The target is a bacterial DUF2185 domain-containing protein, possibly a single domain of it.

Target sequence: MAQRPTADFPPGYALASKRVAQQRRPVRFMYRESPDNEQDSGWRFFSGDEDQTYADDPDNIGLYSVGTIAEIDPSVIPFLNTEPPCAFERDRVDQSFRASEGYDFTPEELG

Starting binder sequence: QKPKARKSEEQIEIIEFIDEILERLEPEEVNPEEYFKGVGGMSIEELAELAAELVKETRSKAVLREAIKEAEEFGDFQKFFKALAEALKEQ

Predicted starting complex, target first:
Amino acid sequence: MAQRPTADFPPGYALASKRVAQQRRPVRFMYRESPDNEQDSGWRFFSGDEDQTYADDPDNIGLYSVGTIAEIDPSVIPFLNTEPPCAFERDRVDQSFRASEGYDFTPEELG
Amino acid sequence: QKPKARKSEEQIEIIEFIDEILERLEPEEVNPEEYFKGVGGMSIEELAELAAELVKETRSKAVLREAIKEAEEFGDFQKFFKALAEALKEQ
């Protein structure tokens, strides 16, 4: 299975917790909402221990390329072409991702 | 409870800045994959960090519009923002 293909997943930017993007923690929760534009992949990545207060602080969430996140945690790569809306989670980094059943998308996230 | 990456007013301003820059790059000057990895001397991350610092220092998104106007007057969009980002990193 390819770990770093150049064209196997959507190009574009994503939002990510700085715990993933700067502290380089693996992803344990991710979701894809309807992209805002052609340059937005729609992907949002979290290490899994963030609460909403953390995620609401603009200093804690940043704009990154999808490729940057995939380099940090290649386990996300098989899911990146999943059409929005979707959400995936795992309890531990050594587990496979599973669909995050019952994750409540807002109307904006649905597109 | 799973978090949402809600876009704050600051993040919306940064996203609009990034979108305007990307719209003004000539298509033949960039490869789509390199475009998001540092095309023309700036990565998406570097552009976002530049925007965040400018907005934080001025508390106004007007600085972002002025930077774009200055880049247009300079005549080389990518070179202008690369130099600006390097100058801010040295401070």
């Amino acid at each position: 299975m390819a770990q770093r293909p150049t064209a196997d997943f959507p190009p574009g930017y994503a939002l990510a917790s700085k715990r993933v993007a700067q502290q380089r923690r693996p992803v344990r929760f991710m979701y894809r909402e309807s992209p805002d534009n052609e340059q937005d992949s729609g992907w949002r990545f979290f290490s899994g221990d963030e609460d909403q207060t953390y995620a609401d602080d603009p200093d804690n969430i940043g704009l990154y390329s999808v490729g940057t996140i995939a380099e940090i945690d290649p386990s996300v790569i098989p899911f990146l072409n999943t059409e929005p809306p979707c959400a995936f989670e795992r309890d531990r980094v050594d587990q496979s991702f599973r669909a995050s059943e019952g994750y409540d998308f807002t109307p904006e996230e649905l597109g | 409870q799973k978090p949402k990456a809600r876009k704050s007013e600051e993040q919306i301003e940064i996203i609009e800045f990034i979108d305007e820059i990307l719209e003004r790059l000539e298509p033949e000057e960039v490869n789509p994959e390199e475009y998001f990895k540092g095309v023309g001397g700036m990565s998406i991350e570097e552009l976002a960090e530049l925007a965040a610092e400018l907005v934080k220092e001025t508390r106004s998104k007007a600085v972002l519009r002025e930077a774009i106007k200055e880049a247009e007057e300079f005549g080389d969009f990518q070179k202008f923002f690369k130099a600006l980002a390097e100058a801010l990193k040295e401070q």

Every structure and outcome described here is a computed prediction, and none has been tested in the laboratory.

The first design carries E33→D in the binder's second helix, where the glutamate only grazes target P11. In silico, it performs on a par with the starting binder, which remains the parent. The shorter aspartate makes no lasting contact, suggesting that this peripheral position contributes little.

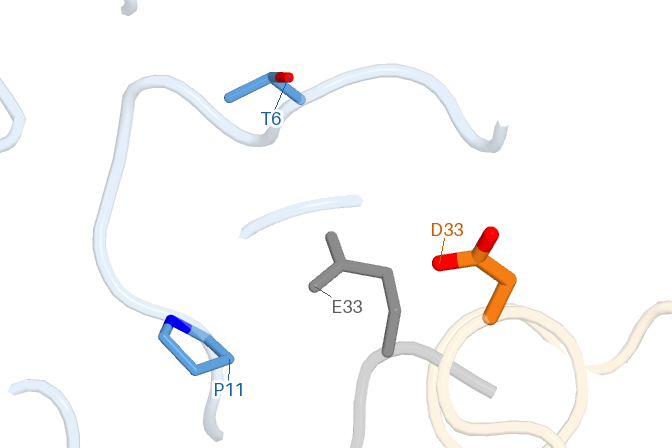
E33→D near target T6 and P11, with the old side chain in gray, the new one in orange and target residues in blue. Throughout, dashed lines are the polar contacts of just the one model drawn; the discussion ignores those that don't recur across predictions.

K4→R alters the binder's N-terminal loop. The lysine lies against target Y103, T106 and E109, forms a salt bridge with E109, and hydrogen-bonds to Q52, Y103 and the backbone of D104. Predicted stability is essentially unchanged, and the parent stays. Arginine gives up the packing with T106 and E109 but keeps the polar interactions, as might be expected of another long, positive side chain.

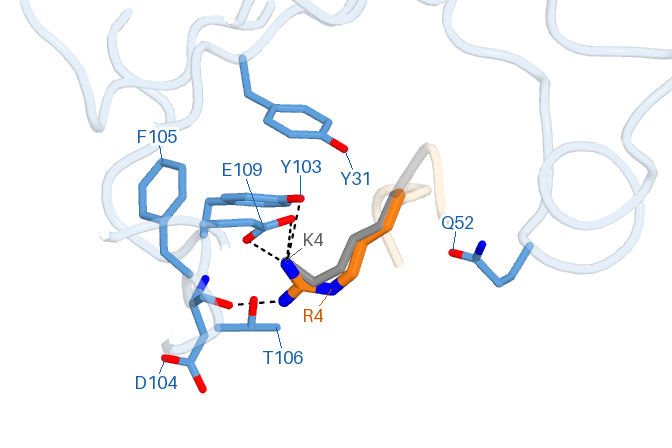
K4→R among target Y31, Q52, Y103, D104, F105, T106 and E109.

K4→P/R6→L/E23→A replaces the same lysine, an arginine that touches target Q52 and pairs with D56, and a first-helix glutamate at the fringe of target Q39. The combination is predicted to destabilize the complex severely. No reliable binding arrangement emerges, so new contacts cannot be read. Losing both positive charges and, with proline, a backbone NH could loosen the loop, although no single swap can be blamed.

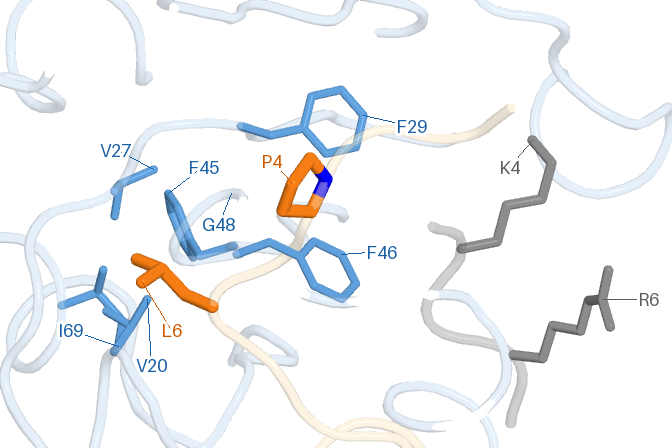
K4→P and R6→L laid onto the parent's pose, with target V20, V27, F29, F45, F46, G48 and I69.

In K7→Q, the outgoing loop lysine rests against target L15 and forms a salt bridge with D36, despite the like charge of R44 nearby. This design underperforms in silico. Glutamine keeps the L15 contact but loses the ion pair, so the attraction to D36 probably outweighs any repulsion from R44.

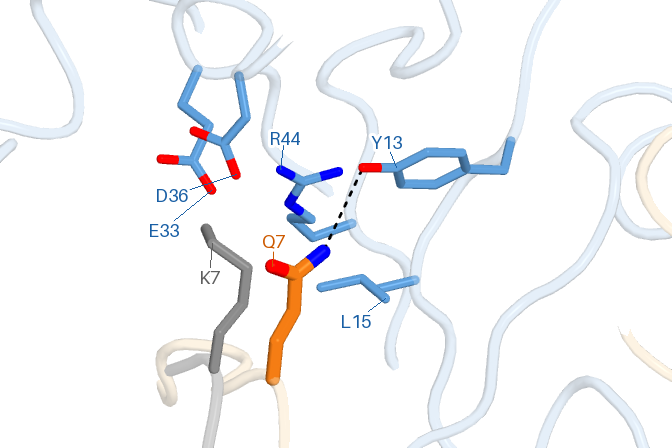
K7→Q with target Y13, L15, E33, D36 and R44.

K2→G/P3→A/L22→F combines loop and helix swaps. Binder K2 touches target F29 and Y103 and pairs with E89, P3 sits against F29 and F46 with a backbone hydrogen bond to Y103, and L22 meets Q39. Together the swaps are predicted to destabilize the complex. Binder F22 still meets Q39, but G2 makes only glancing contact and A3 lies against target F46 and E50 without the hydrogen bond. A more flexible loop with less surface to offer these aromatic rings is a plausible cause.

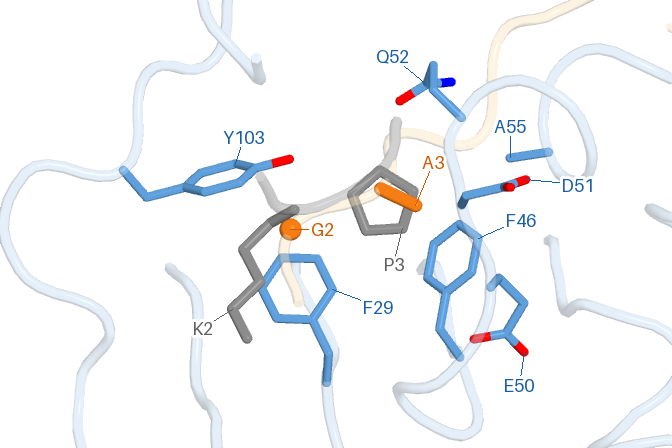
P3→A and K2→G with target F29, F46, E50, D51, Q52, A55 and Y103.

F36→E exchanges a second-helix phenylalanine that covers target P11, G12 and Q39. The result underperforms the parent in silico. The glutamate is found elsewhere, touching target G67 and pairing with target R4. That salt bridge apparently does not repay the loss of a flat, nonpolar face against proline and glycine.

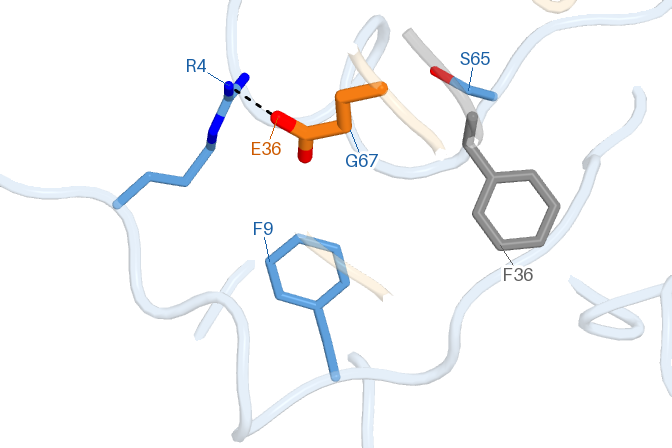
F36→E, with the old binder laid onto the new pose, near target R4, F9, S65 and G67.

K56→E reverses a charge in the third helix, where the lysine just reaches target D59. The swap is predicted to destabilize the complex. The glutamate finds no steady partner and the binder repositions: its K7 gains a salt bridge with target D40, while its D19 loses a hydrogen bond to target Y13. Repulsion from this acidic surface may contribute.

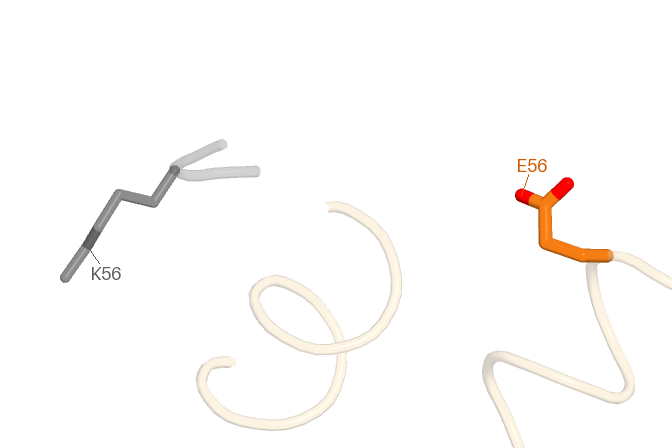
K56→E, with the old binder laid onto the new pose and no target residue close enough to draw.

With S8→L, the change falls on a loop serine that adjoins target P58, just ahead of the first helix. In silico, the design underperforms. Leucine still touches P58, but the binder moves, and its Q11 loses a hydrogen bond to the backbone of target I61. The larger side chain may be hard to fit without disturbing its neighbors.

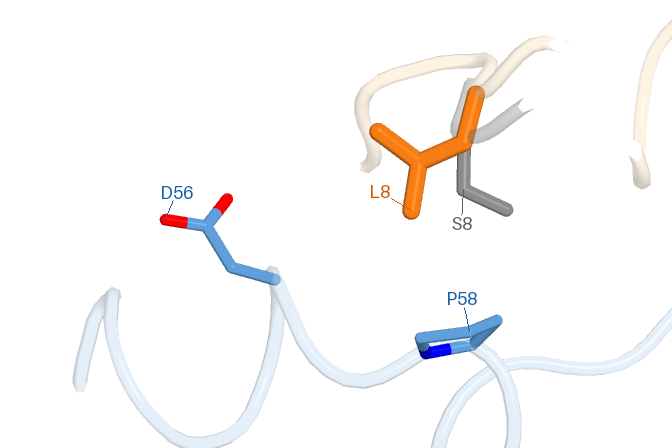
S8→L beside target D56 and P58.

G40→E puts a side chain on a loop glycine that has no regular contact with the target. This swap is predicted to stabilize the complex, and the design becomes the parent. The glutamate has no steady partner either, but the binder settles differently. Its K7 now packs against and hydrogen-bonds to target Y13, and its Q11 meets target L63, while its D19 loses hydrogen bonds to Y13 and N37. The benefit seems indirect, perhaps arising from a less flexible loop.

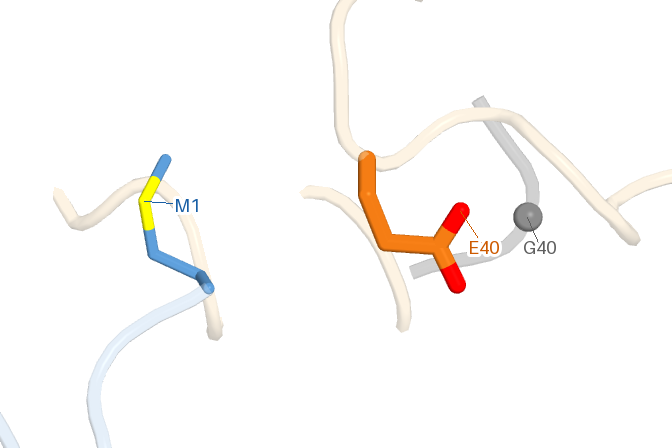
G40→E, with the old binder laid onto the new pose, and target M1.

I15→L/D19→N/E72→F is made on this new parent. Binder I15 skims target Y13, N37, Q39 and L63, D19 touches N37 and hydrogen-bonds to Q39, and the backbone of E72, in the fourth helix, hydrogen-bonds to S65. The design underperforms by a wide margin in silico. It cannot be placed on the target with confidence, leaving the cause unresolved.

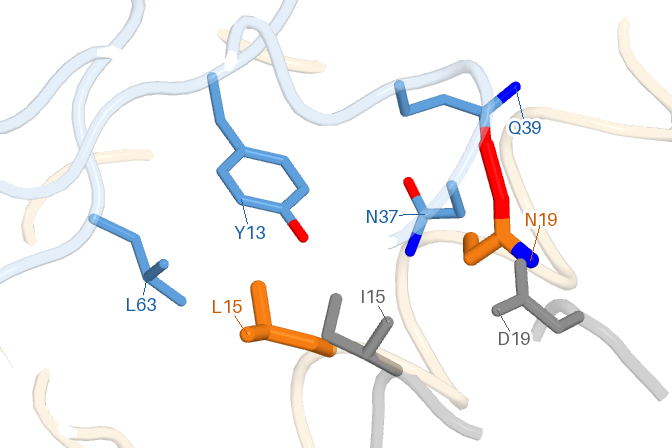
I15→L and D19→N with target Y13, N37, Q39 and L63.

K2→P/E73→K/F77→M involves both ends of the binder. Its K2 touches target F29 and Y103 and pairs with E89, while fourth-helix E73 pairs with target R4. Its F77, in the fifth helix, covers target G12, Y13, L63, Y64 and S65 and shares a backbone hydrogen bond with L63. The design outperforms the parent in silico and takes its place. Both salt bridges disappear, yet binder P2 keeps the aromatic contacts and M77 keeps all of phenylalanine's partners except G12. A stiffer loop or a more adaptable nonpolar side chain could explain the gain, but the swaps are not separated.

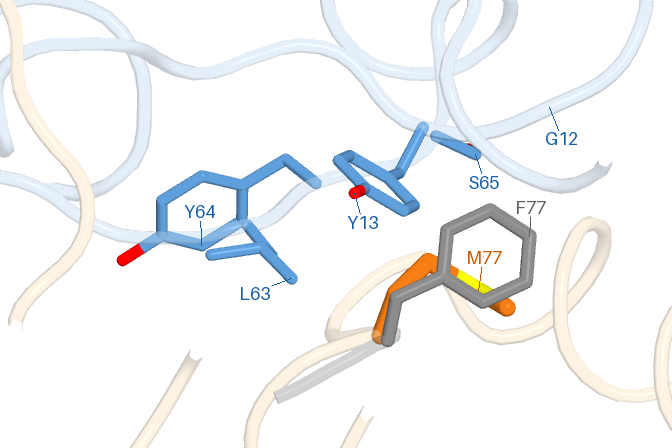
F77→M against target G12, Y13, L63, Y64 and S65.

G75→N sits in the loop before the fifth helix, where the glycine forms a backbone-to-backbone hydrogen bond with target S65. A less stable complex is predicted. Asparagine touches target T68 instead, and the bond is lost. Glycine probably permits a close approach, or a backbone turn, that a side chain hinders.

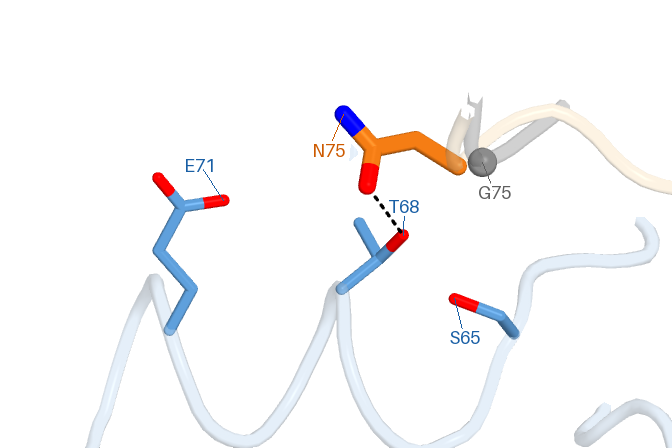
G75→N near target S65, T68 and E71.

In K4→R/L22→I/D76→E, binder K4 lies against target Y103 and hydrogen-bonds to Q52 through its backbone. Binder L22 brushes target E38 and Q39, and D76 brushes L63 and Y64. These conservative swaps underperform in silico. The arginine adds hydrogen bonds to target Y103 and D104, and the other two positions remain marginal, so the contacts do not account for the decline.

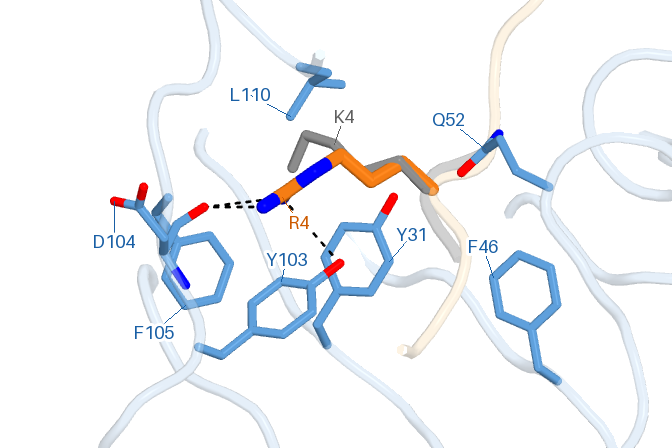
K4→R with target Y31, F46, Q52, Y103, D104, F105 and L110.

I15→L/E28→T/E72→F replaces an isoleucine touching target N37 and L63, a loop glutamate with no steady partner, and E72. In this parent, E72 nestles against target G12 and S65, hydrogen-bonding to the G12 backbone and, through its own backbone, to S65. The set is predicted to destabilize the complex greatly. The new leucine reaches target Y13, Q39, D40 and L63, the threonine stays clear, and the phenylalanine spreads over Y13, L63, Y64 and S65 without either hydrogen bond. Added nonpolar contact seems a poor substitute for the polar fit, though the swaps act together.

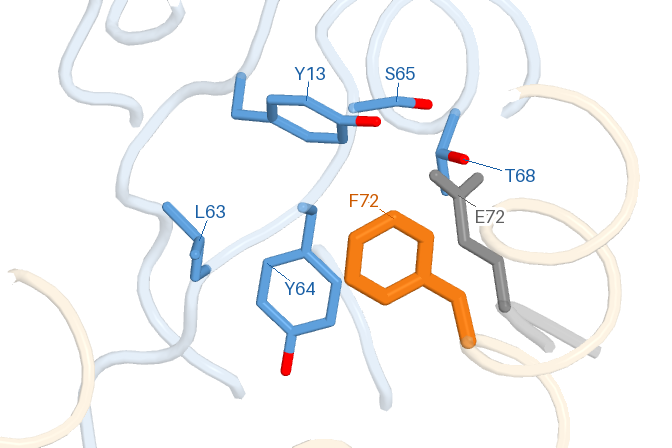
E72→F, with the old binder laid onto the new pose, beside target Y13, L63, Y64, S65 and T68.

K4→F/Q11→I/E72→N changes the lysine beside target Y103, a first-helix glutamine touching target L63, and the glutamate at G12 and S65. Here the prediction is for destabilization. Binder F4 leaves Y103 for Q52, I11 extends to target L15 and G62, and N72 keeps S65 but loses G12. Binder K7 and D19 also lose their hydrogen bonds to target Y13 and Q39, so the cost may be spread across the interface.

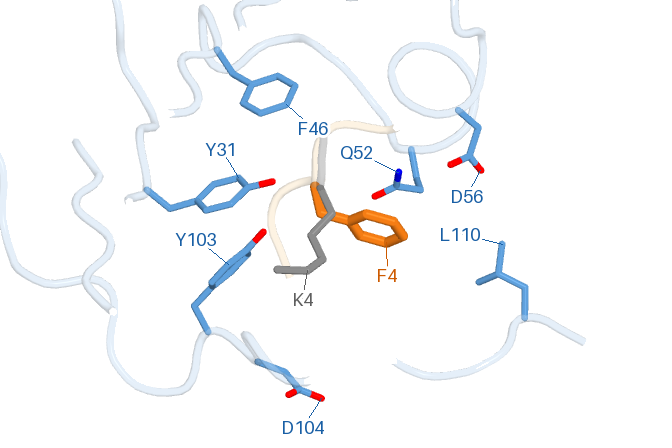
K4→F with target Y31, F46, Q52, D56, Y103, D104 and L110.

F81→K concerns a fifth-helix ring that rests on target Y13, Q39 and L63. The design underperforms in silico. Lysine hydrogen-bonds to Q39 but no longer covers Y13 or L63, suggesting that this patch is better served by nonpolar bulk.

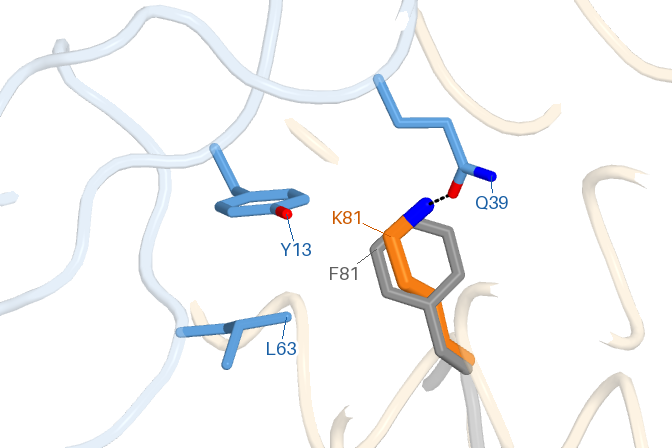
F81→K with target Y13, Q39 and L63.

M77→Y replaces the methionine lying across target Y13, L63, Y64 and S65. The design and its parent perform about equally in silico, and methionine is retained. Tyrosine keeps the backbone bond to L63 and the packing except at Y64, while binder E72 loses its hydrogen bond to target G12. Position 77 appears to accept large side chains of different shapes.

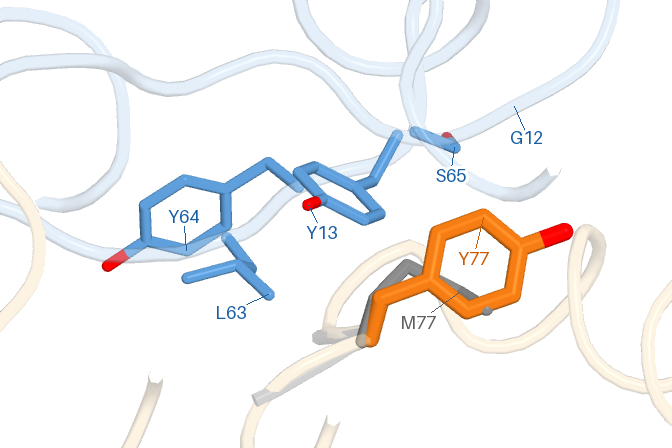
M77→Y against target G12, Y13, L63, Y64 and S65.

P3→N/K7→R/Q78→I alters a proline touching target F46, E50 and Q52, the lysine that engages Y13, L15 and D36, and a fifth-helix glutamine that hydrogen-bonds to the L63 backbone through both main chain and side chain. A large destabilization is predicted. The asparagine bonds to the backbone of target E50, and the arginine pairs with E33 and D36 but loses Y13. The isoleucine hardly reaches L63, and binder E72 and G75 lose their bonds to target S65. Disruption of the hydrogen bonding along this strand is a likely, though unisolated, cause.

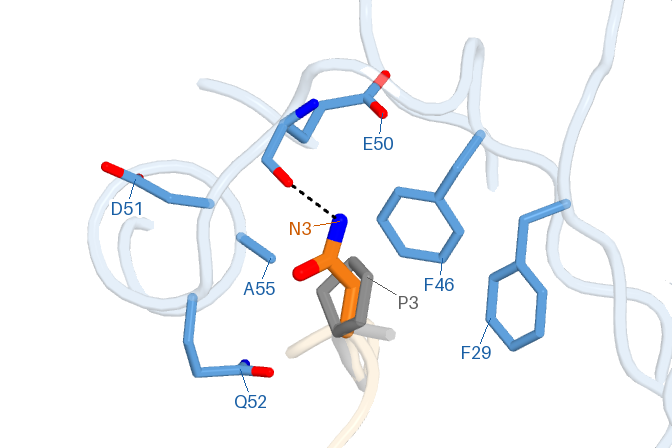
P3→N with target F29, F46, E50, D51, Q52 and A55.

E72→I changes only the glutamate that meets target G12 and S65. It underperforms markedly in silico. Isoleucine keeps the packing and the backbone bond to S65 but cannot hydrogen-bond to G12. Because M77→Y lost that bond without penalty, the bond is probably only part of the explanation; glutamate's charge, or the poor fit of a branched side chain in the helix, may also matter.

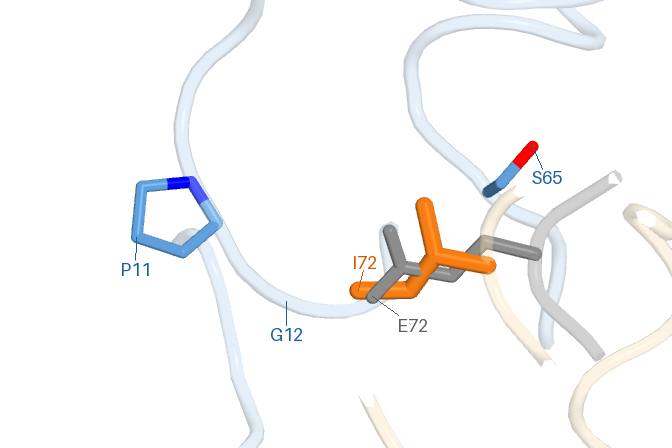
E72→I with target P11, G12 and S65.

The best design carries K2→P/G40→E/E73→K/F77→M. It far outperforms the starting binder in silico, and its interface is predicted with confidence.

Final binder sequence: QPPKARKSEEQIEIIEFIDEILERLEPEEVNPEEYFKGVEGMSIEELAELAAELVKETRSKAVLREAIKEAEKFGDMQKFFKALAEALKEQ

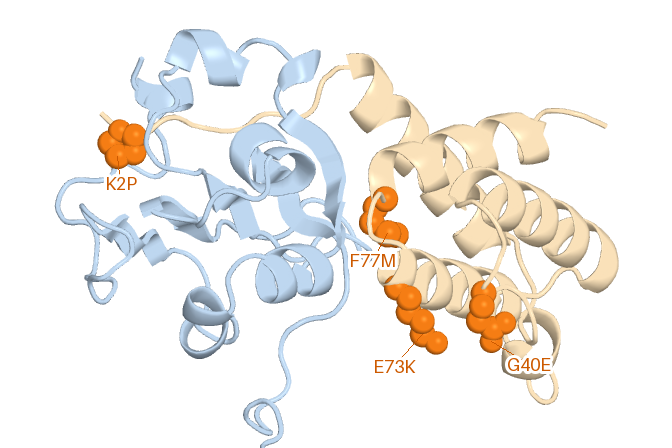
The final complex, with the target in pale blue, the binder in pale orange and side chains that differ from the start as orange spheres.

The predictions favor a binder that holds two regions of this target. In one, the N-terminal loop lays P2, P3 and A5 against a largely aromatic surface that includes target F29, F46 and Y103. Binder position 4 accepts lysine or, on the starting binder, arginine, and lysine at position 7 links target Y13 and D36.

In the other, the binder hydrogen-bonds to the target strand at L63 and S65 through E72, G75, M77 and Q78, with its Q11 and I15 also touching L63. The predictions favor glutamate at 72, glycine at 75, a large side chain such as methionine or tyrosine at 77, and phenylalanine at 81 over target Y13 and L63. Glutamine at 78 looks worth keeping, although it was never changed alone. Away from the interface, glutamate is preferred to glycine at 40.

The predictions argue against removing the positive charge at 7, enlarging 8 or 75, making 56 acidic, placing a hydrophobic residue at 72, or trading the aromatic packing at 81, or at 36 in the starting pose, for a charged contact.